# Mutating a nanobody against a CO dehydrogenase flavoprotein domain

The target is a bacterial CO dehydrogenase flavoprotein C-terminal domain-containing protein.

Target sequence: MNANSCYVKFPQPASRYPYVGCGVALSSSGGNCSDIRVGFSGVGEWAFRDAGIENALKGQALNASSIAAAAEKAAEGKAVLSDHFVSEEYRRAMSKVFAKRAITKVS

Starting nanobody, numbered sequentially along the chain: QVQLQESGGGLVQAGGSLRLSCAASGSIISDNVVGWYRQAPGKQRELVAAIFEGGITVYANSVKGRFTISRDNAANTVYLQMNSLKPEDTAVYYCNVLDLNDGTPLKGYWGQGTQVTVSS

Folding the sequences together gives this model.
Amino acid sequence: MNANSCYVKFPQPASRYPYVGCGVALSSSGGNCSDIRVGFSGVGEWAFRDAGIENALKGQALNASSIAAAAEKAAEGKAVLSDHFVSEEYRRAMSKVFAKRAITKVS
Amino acid sequence: QVQLQESGGGLVQAGGSLRLSCAASGSIISDNVVGWYRQAPGKQRELVAAIFEGGITVYANSVKGRFTISRDNAANTVYLQMNSLKPEDTAVYYCNVLDLNDGTPLKGYWGQGTQVTVSS
């Protein structure tokens, strides 16, 4: 069994919260995801766990295709912050990128 | 050290077009997050457009349908095609690259900016 975690962020200079932050903890066995936790900060008003991504990978084989498909679900159904420097659409796009990269790194 | 150089700014009448270019000194344009931002005097720097891996693009609402971001990985250059320009588009335009390969926190690079002035 393999268990790893990482965190990727786009920092916001005057804030404890990033513009986008993504934390992943993943346990795997035989190339399959045994358990996964995905959390976002700076994306919504509050930090949240991303059940859509978690459910898409738990019990599945870990490869580029499955990880990309799961990451596409980032922030689905969540209210997302927007400001003049980092918009809602930017946050949604970056959340997908960060989830894909963070899950890949710990797989 | 990566350097970004914007070009293509200038003076143009309302309704006109300009194409901005941002050339990088390294292979940092492909598979990273590249954006155009602008800052008018006395205002905060704001997002204009960004392009992500896989070709996904985002735009500020004020420029949707008028501006198009694109990149040429072989030329290591990102572009902003600006059509139907309005006086409100007058600003210094900055290129930004977020290097996704530099670990965390991400390291960003900025160009020096290019002036766009739209007269009525």
């Amino acid at each position: 069994m393999n268990a790893n975690s990482c965190y990727v962020k786009f920092p916001q200079p005057a804030s404890r919260y990033p513009y986008v932050g993504c934390g992943v903890a993943l346990s795997s066995s035989g190339g399959n995801c045994s358990d996964i936790r995905v959390g976002f900060s700076g994306v919504g008003e509050w930090a949240f766990r991303d059940a859509g991504i978690e459910n898409a990978l738990k019990g599945q084989a870990l490869n580029a295709s499955s990880i990309a498909a799961a990451a596409e679900k980032a922030a689905e159904g969540k209210a997302v912050l927007s400001d003049h420097f980092v918009s809602e659409e930017y946050r949604r796009a970056m959340s997908k990128v960060f989830a894909k990269r963070a899950i890949t790194k710990v797989s | 050290q990566v350097q970004l150089q914007e070009s293509g700014g200038g003076l143009v009448q309302a309704g006109g077009s300009l194409r901005l270019s941002c050339a990088a000194s390294g292979s940092i344009i492909s598979d990273n997050v590249v954006g155009w931002y602008r800052q008018a005097p006395g205002k905060q720097r704001e997002l204009v457009a960004a392009i992500f891996e896989g070709g996904i693009t985002v735009y500020a609402n004020s420029v949707k349908g008028r501006f198009t971001i694109s990149r040429d990985n072989a030329a290591n250059t990102v572009y902003l095609q600006m059509n139907s320009l309005k006086p409100e588009d007058t600003a210094v335009y900055y290129c930004n690259v977020l290097d996704l390969n530099d670990g965390t926190p991400l390291k960003g690079y900025w160009g020096q900016g290019t002036q766009v002035t739209v007269s009525s």

Every structure and effect described here comes from computational prediction rather than measurement.

## Round 1: L98A

What happens when the binder's L98, in CDR3, shrinks to alanine?

The variant is expected to be a weaker binder than the starting design. Alanine still touches target F10, as leucine does, and binder L100 and L106 pick up nonpolar contacts. However, the salt bridge from binder E53 to target K100 and the hydrogen bond from binder N101 to target R101 disappear. The smaller side chain may let the loop settle less favorably. L98 stays.

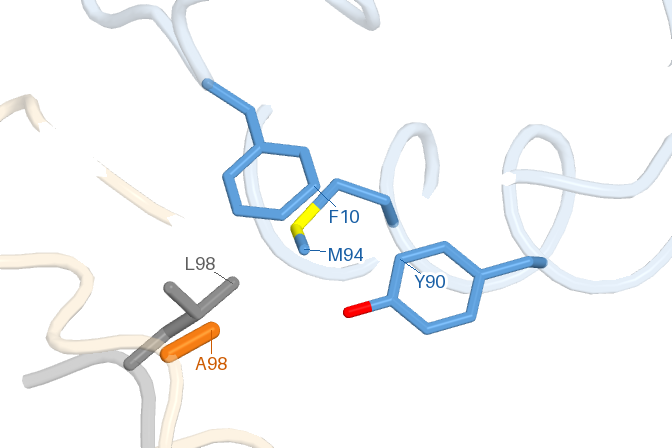
L98A with target F10, Y90 and M94, showing the old side chain in gray, the new one in orange and target residues in blue. Each close-up shows one of several predicted models, with close polar atoms joined by dashes; the text follows the consensus of the predictions, so the two can differ.

## Round 2: I56R

How does the starting design respond to I56R in CDR2?

This mutation is predicted to stabilize the complex. Isoleucine only grazes target A93, whereas arginine rests against it and forms a salt bridge with target E72. That pairing apparently outweighs the nearby positive charge of target K96. I56R joins the best design so far.

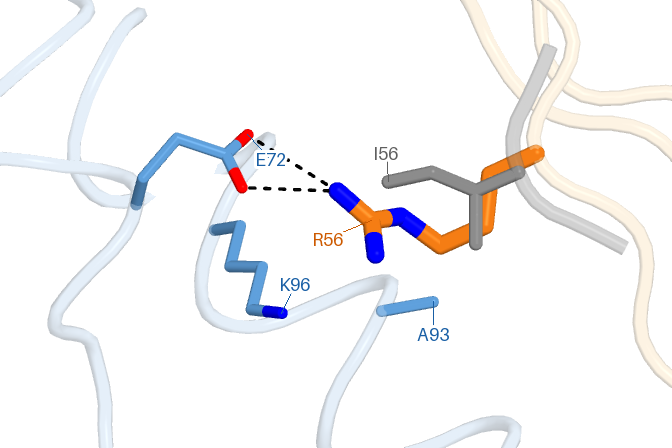
I56R with target E72, A93 and K96.

## Round 3: R56K

What does R56K do at the same position?

Lysine ranks lower than arginine. It keeps the contact with target A93 but pairs with target E89 in place of E72. Positive charge alone seems insufficient: arginine's longer reach and broad guanidinium group may suit E72 better. R56 is retained.

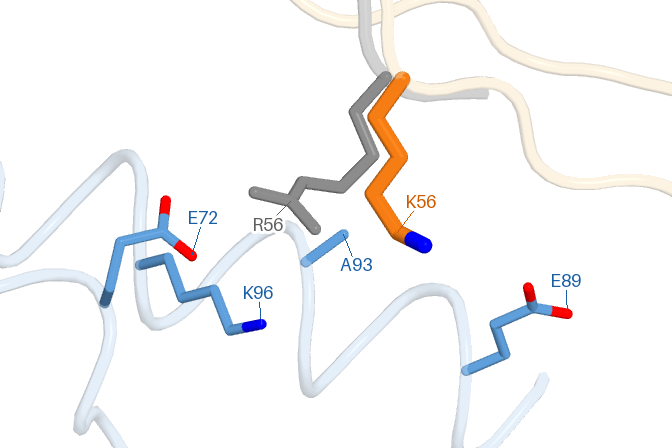
R56K with target E72, E89, A93 and K96.

## Round 4: L100Y

What is the effect of L100Y in CDR3?

The ranking is essentially unchanged. Leucine lies against target V97, and its backbone hydrogen-bonds to target R101. Tyrosine packs against V97, F98 and R101, so the site appears to have room for a ring without rewarding it. The best design so far keeps L100.

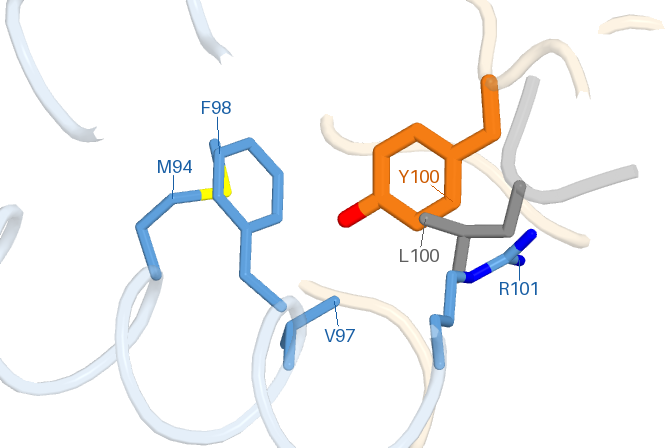
L100Y with target M94, V97, F98 and R101.

## Round 5: G103L

What follows from G103L, further along CDR3?

The variant is predicted to bind more tightly. Glycine makes no lasting contact, while leucine settles against target V8, F98 and R101, and binder L106 gains contact with target F10. Leucine probably covers an unused nonpolar patch that includes the hydrocarbon stem of R101. G103L is carried forward alongside I56R.

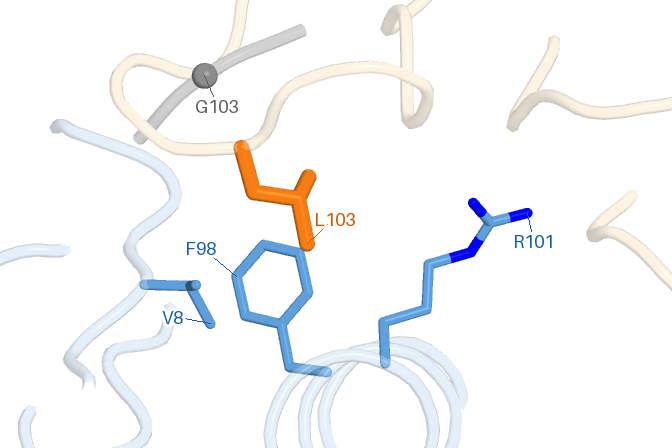
G103L with target V8, F98 and R101.

## Round 6: E53W/V58K/Y59R

How do these three CDR2 mutations fare together?

They rank far lower than the best design so far. Beforehand, binder E53 touches target V97 and forms salt bridges with K100 and R101, binder V58 lies against target E89 and Y90, and binder Y59 only brushes E89. The variant cannot be placed reliably on the target, so its contacts are unknown. Removing an acid that faces basic residues is a plausible cost, but no single mutation can be blamed. None is kept.

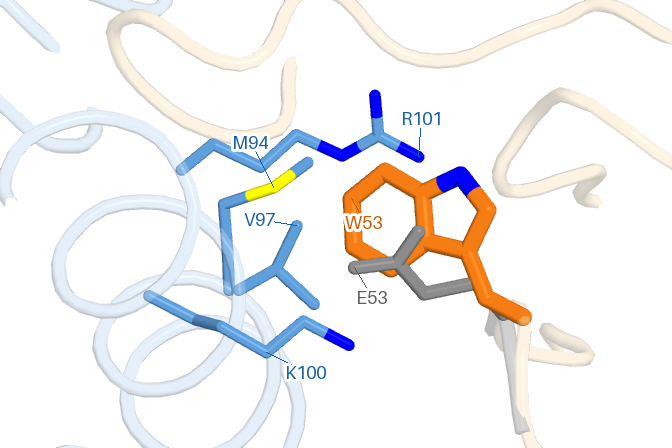
E53W with target M94, V97, K100 and R101, the variant superimposed on the earlier design's pose.

## Round 7: Y59R/L100F/T104R

What about Y59R in CDR2 combined with L100F/T104R in CDR3?

The combination is predicted to destabilize the complex greatly. Like tyrosine, binder R59 hardly meets target E89. Binder F100 adds target F98 to leucine's contacts with V97 and R101. Binder T104 skims target Y7, V8 and K105, whereas R104 hydrogen-bonds to the backbone of target S5.

Elsewhere, binder Y37 loses its hydrogen bond to the backbone of target F85 and binder R56 leaves target A93, though other contacts form. These mixed changes do not explain so large a drop. All three mutations are discarded.

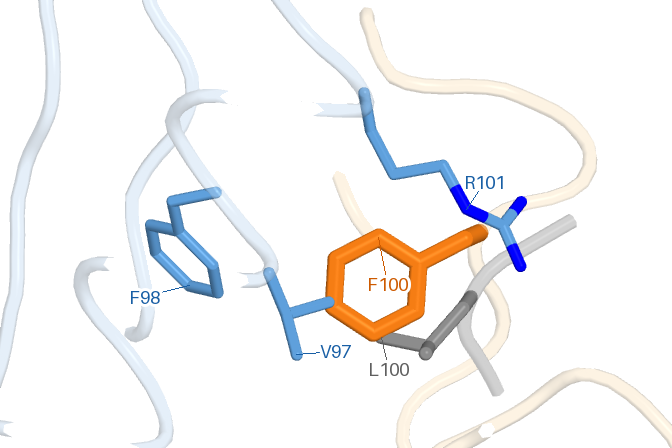
L100F with target V97, F98 and R101.

## Round 8: L100S

How does serine compare with leucine at binder position 100?

L100S is expected to be a much weaker binder. Packing against target V97 is gone, and contact with target R101 becomes faint. The salt bridge between binder E53 and target K100 also breaks. Given that tyrosine is tolerated, this position probably needs enough bulk to cover the target's helix. L100 remains.

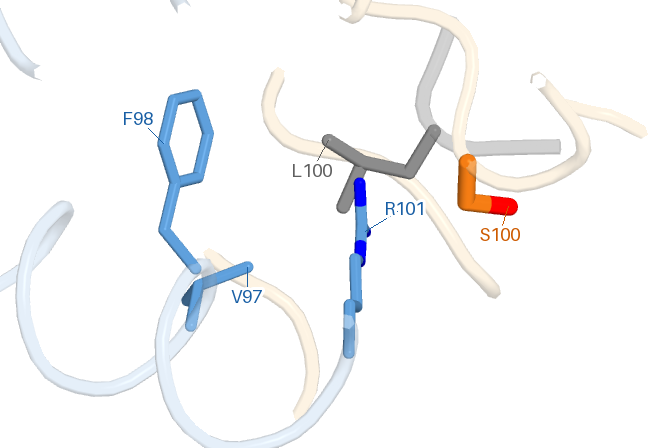
L100S with target V97, F98 and R101.

## Round 9: L103R

What does L103R do to the best design so far?

It is predicted to bind more weakly. Arginine gives up leucine's hold on target V8, F98 and R101 and finds no stable partner, while binder L106 loses target F10. A positive side chain is probably a poor match for a nonpolar patch beside the target's own arginine. Leucine is kept.

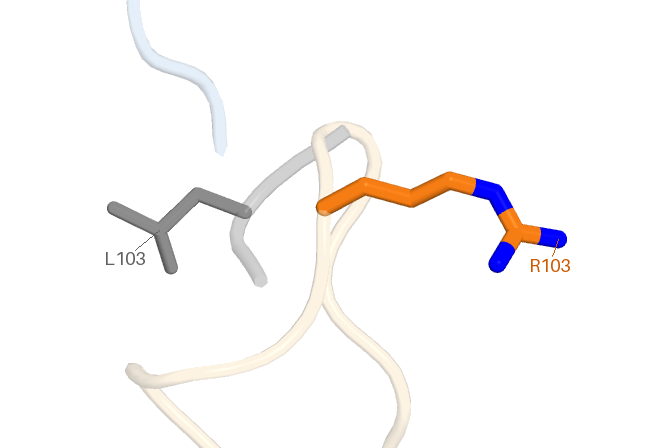
L103R with the old binder superimposed on the new pose and no target residue near enough to draw.

## Round 10: L103Y

And how does L103Y fare?

Tyrosine ranks far lower than leucine. It still touches target V8 but exchanges F98 and R101 for K105, and binder E53 loses its salt bridge to target K100. The rigid ring may not fit where leucine sits, although the contacts do not fully explain the size of the loss. L103 stays.

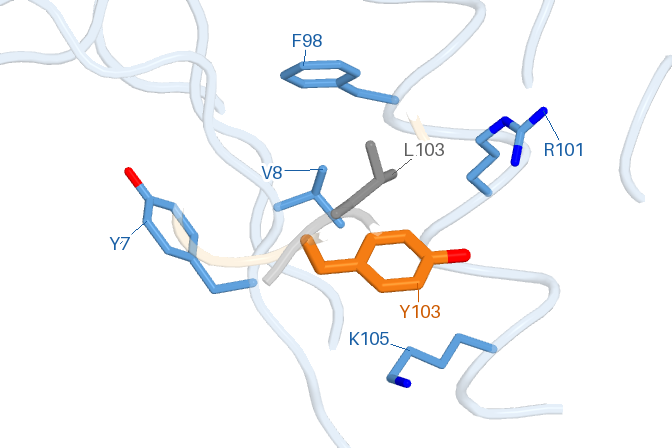
L103Y with target Y7, V8, F98, R101 and K105.

## Round 11: F52P

What happens with F52P in CDR2?

Proline is predicted to destabilize the complex severely. The binder's phenylalanine lies across target Y90, A93 and M94, and the variant yields no trustworthy binding arrangement. Proline removes the aromatic surface and constrains the backbone, and either could matter. F52 is retained.

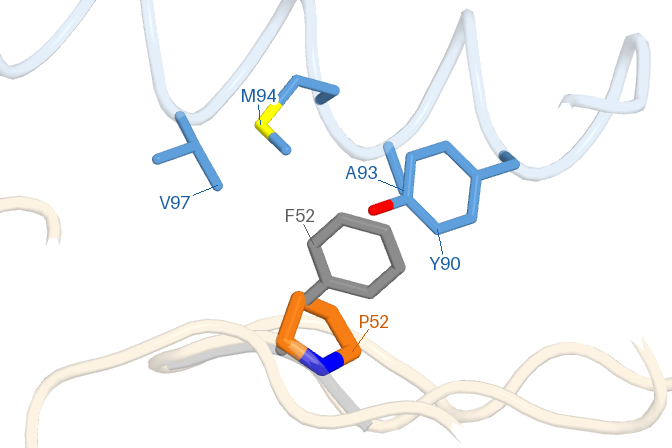
F52P with target Y90, A93, M94 and V97, the variant superimposed on the earlier design's pose.

## Round 12: F52K

How does lysine do at binder position 52?

F52K is expected to be a far weaker binder, and its placement on the target is also uncertain. Lysine lacks proline's backbone constraint, so losing the ring over target Y90, A93 and M94 is the likelier common cause. The mutation is dropped.

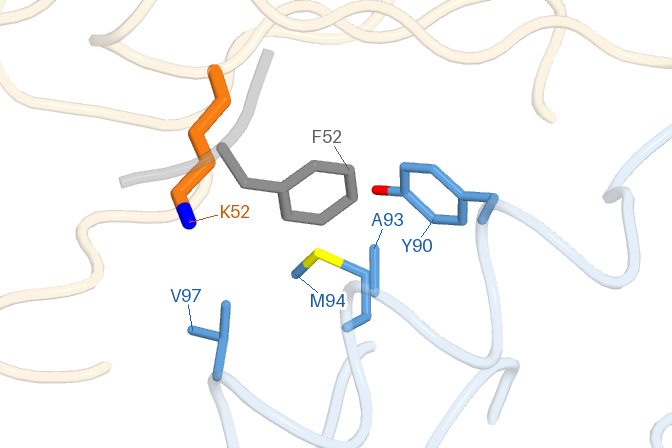
F52K with target Y90, A93, M94 and V97.

## Round 13: L103M

What does methionine do at binder position 103?

L103M is predicted to bind about as tightly as the best design so far. It meets target V8, F98 and R101 just as leucine does. Set beside glycine, arginine and tyrosine, this suggests a preference for a medium-sized, nonpolar, nonaromatic side chain. The design continues with L103.

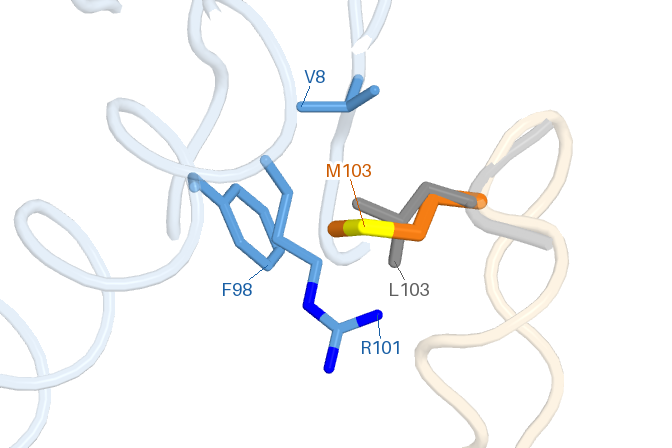
L103M with target V8, F98 and R101.

## Round 14: V34A/N101S/G108N

What comes of V34A in CDR1 together with N101S/G108N in CDR3?

This variant ranks higher. Binder position 34 has no consistent target contact before or after, position 101 only grazes target R101 either way, and N108 adds a light touch on target F10 that glycine lacks. Meanwhile, binder D31 trades a backbone hydrogen bond to target R101 for packing and a salt bridge with it. The benefit may therefore come indirectly from repositioned loops, and it cannot be assigned to one mutation. All three are carried forward.

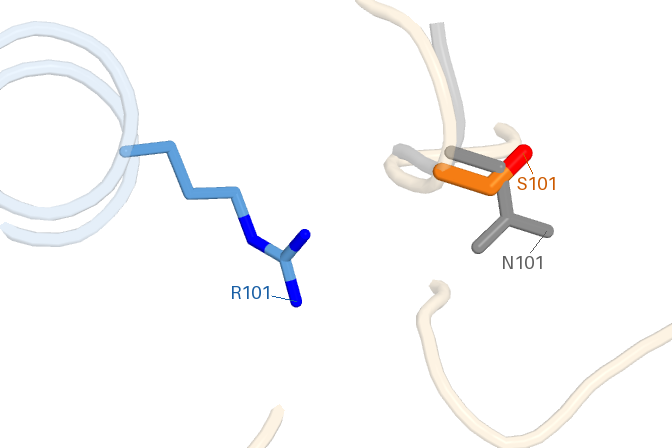
N101S with target R101.

## Round 15: F52R

How does this updated design respond to F52R?

Arginine is predicted to bind much more weakly. It forms a salt bridge with target E72 and touches V97, but abandons phenylalanine's contacts with Y90, A93 and M94. Binder D31 also loses target R101. An ion pair with E72 apparently cannot make up for the missing nonpolar packing. F52 stays.

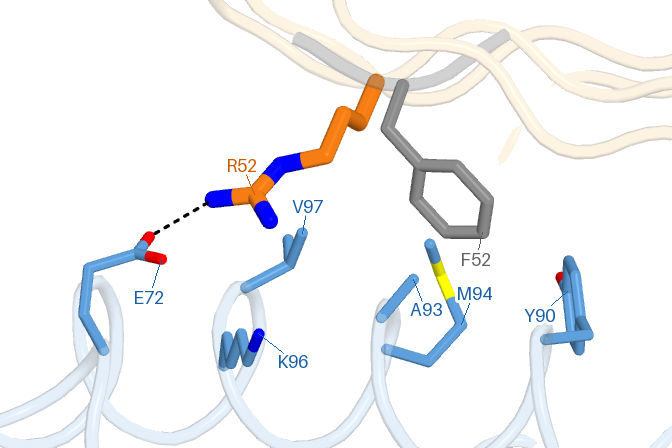
F52R with target E72, Y90, A93, M94, K96 and V97.

## Round 16: F52H/R56L/L98G

What is the result of F52H/R56L in CDR2 with L98G in CDR3?

The variant ranks far lower, with no dependable model of how it binds. It replaces the ring on target Y90, A93 and M94, the arginine paired with target E72, and the leucine against target F10. Earlier rounds suggest that each could contribute, but their effects cannot be separated here. None is adopted.

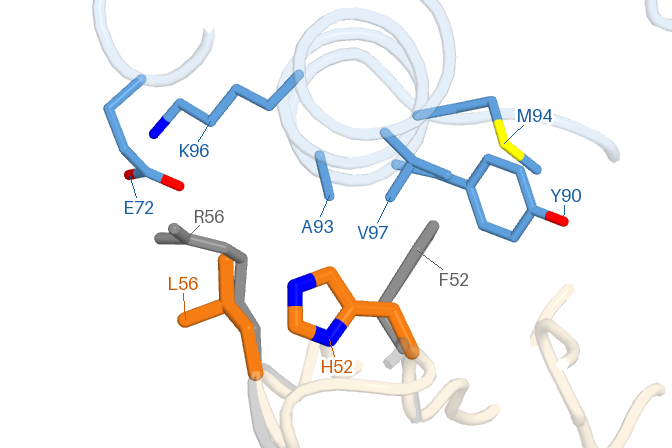
F52H/R56L with target E72, Y90, A93, M94, K96 and V97, the variant superimposed on the earlier design's pose.

## The final design

The best design overall carries V34A/I56R/N101S/G103L/G108N. It is expected to be a much stronger binder than the starting nanobody, and its interface is predicted with confidence.

Final sequence: QVQLQESGGGLVQAGGSLRLSCAASGSIISDNVAGWYRQAPGKQRELVAAIFEGGRTVYANSVKGRFTISRDNAANTVYLQMNSLKPEDTAVYYCNVLDLSDLTPLKNYWGQGTQVTVSS

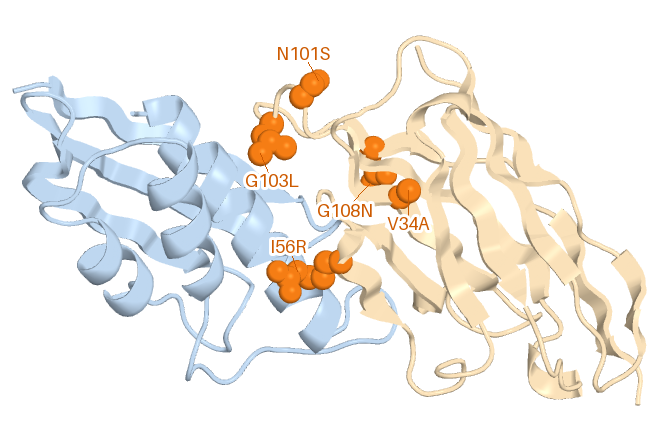
The final complex, with the target in pale blue, the binder in pale orange and side chains that differ from the start as orange spheres.

## What this target wants from a binder

The predictions favor nonpolar coverage of the target's helix and neighboring strand. On the binder, that means phenylalanine at 52 over target Y90, A93 and M94, leucine at 98 against target F10, a bulky leucine or tyrosine at 100 on target V97, and leucine or methionine at 103 against target V8, F98 and R101.

Around this core, they favor matched charges, most clearly binder R56 with target E72. The final model also pairs binder E53 with target K100 and R101, binder D31 with target R101, and binder K64 with target E89. Framework residues Y37, E46, L47 and W110 hold the target's H84–F85 loop, though no round mutates them.

The predictions argue against proline or positive charge at binder position 52, lysine at 56, alanine at 98, serine at 100, and glycine, arginine or tyrosine at 103.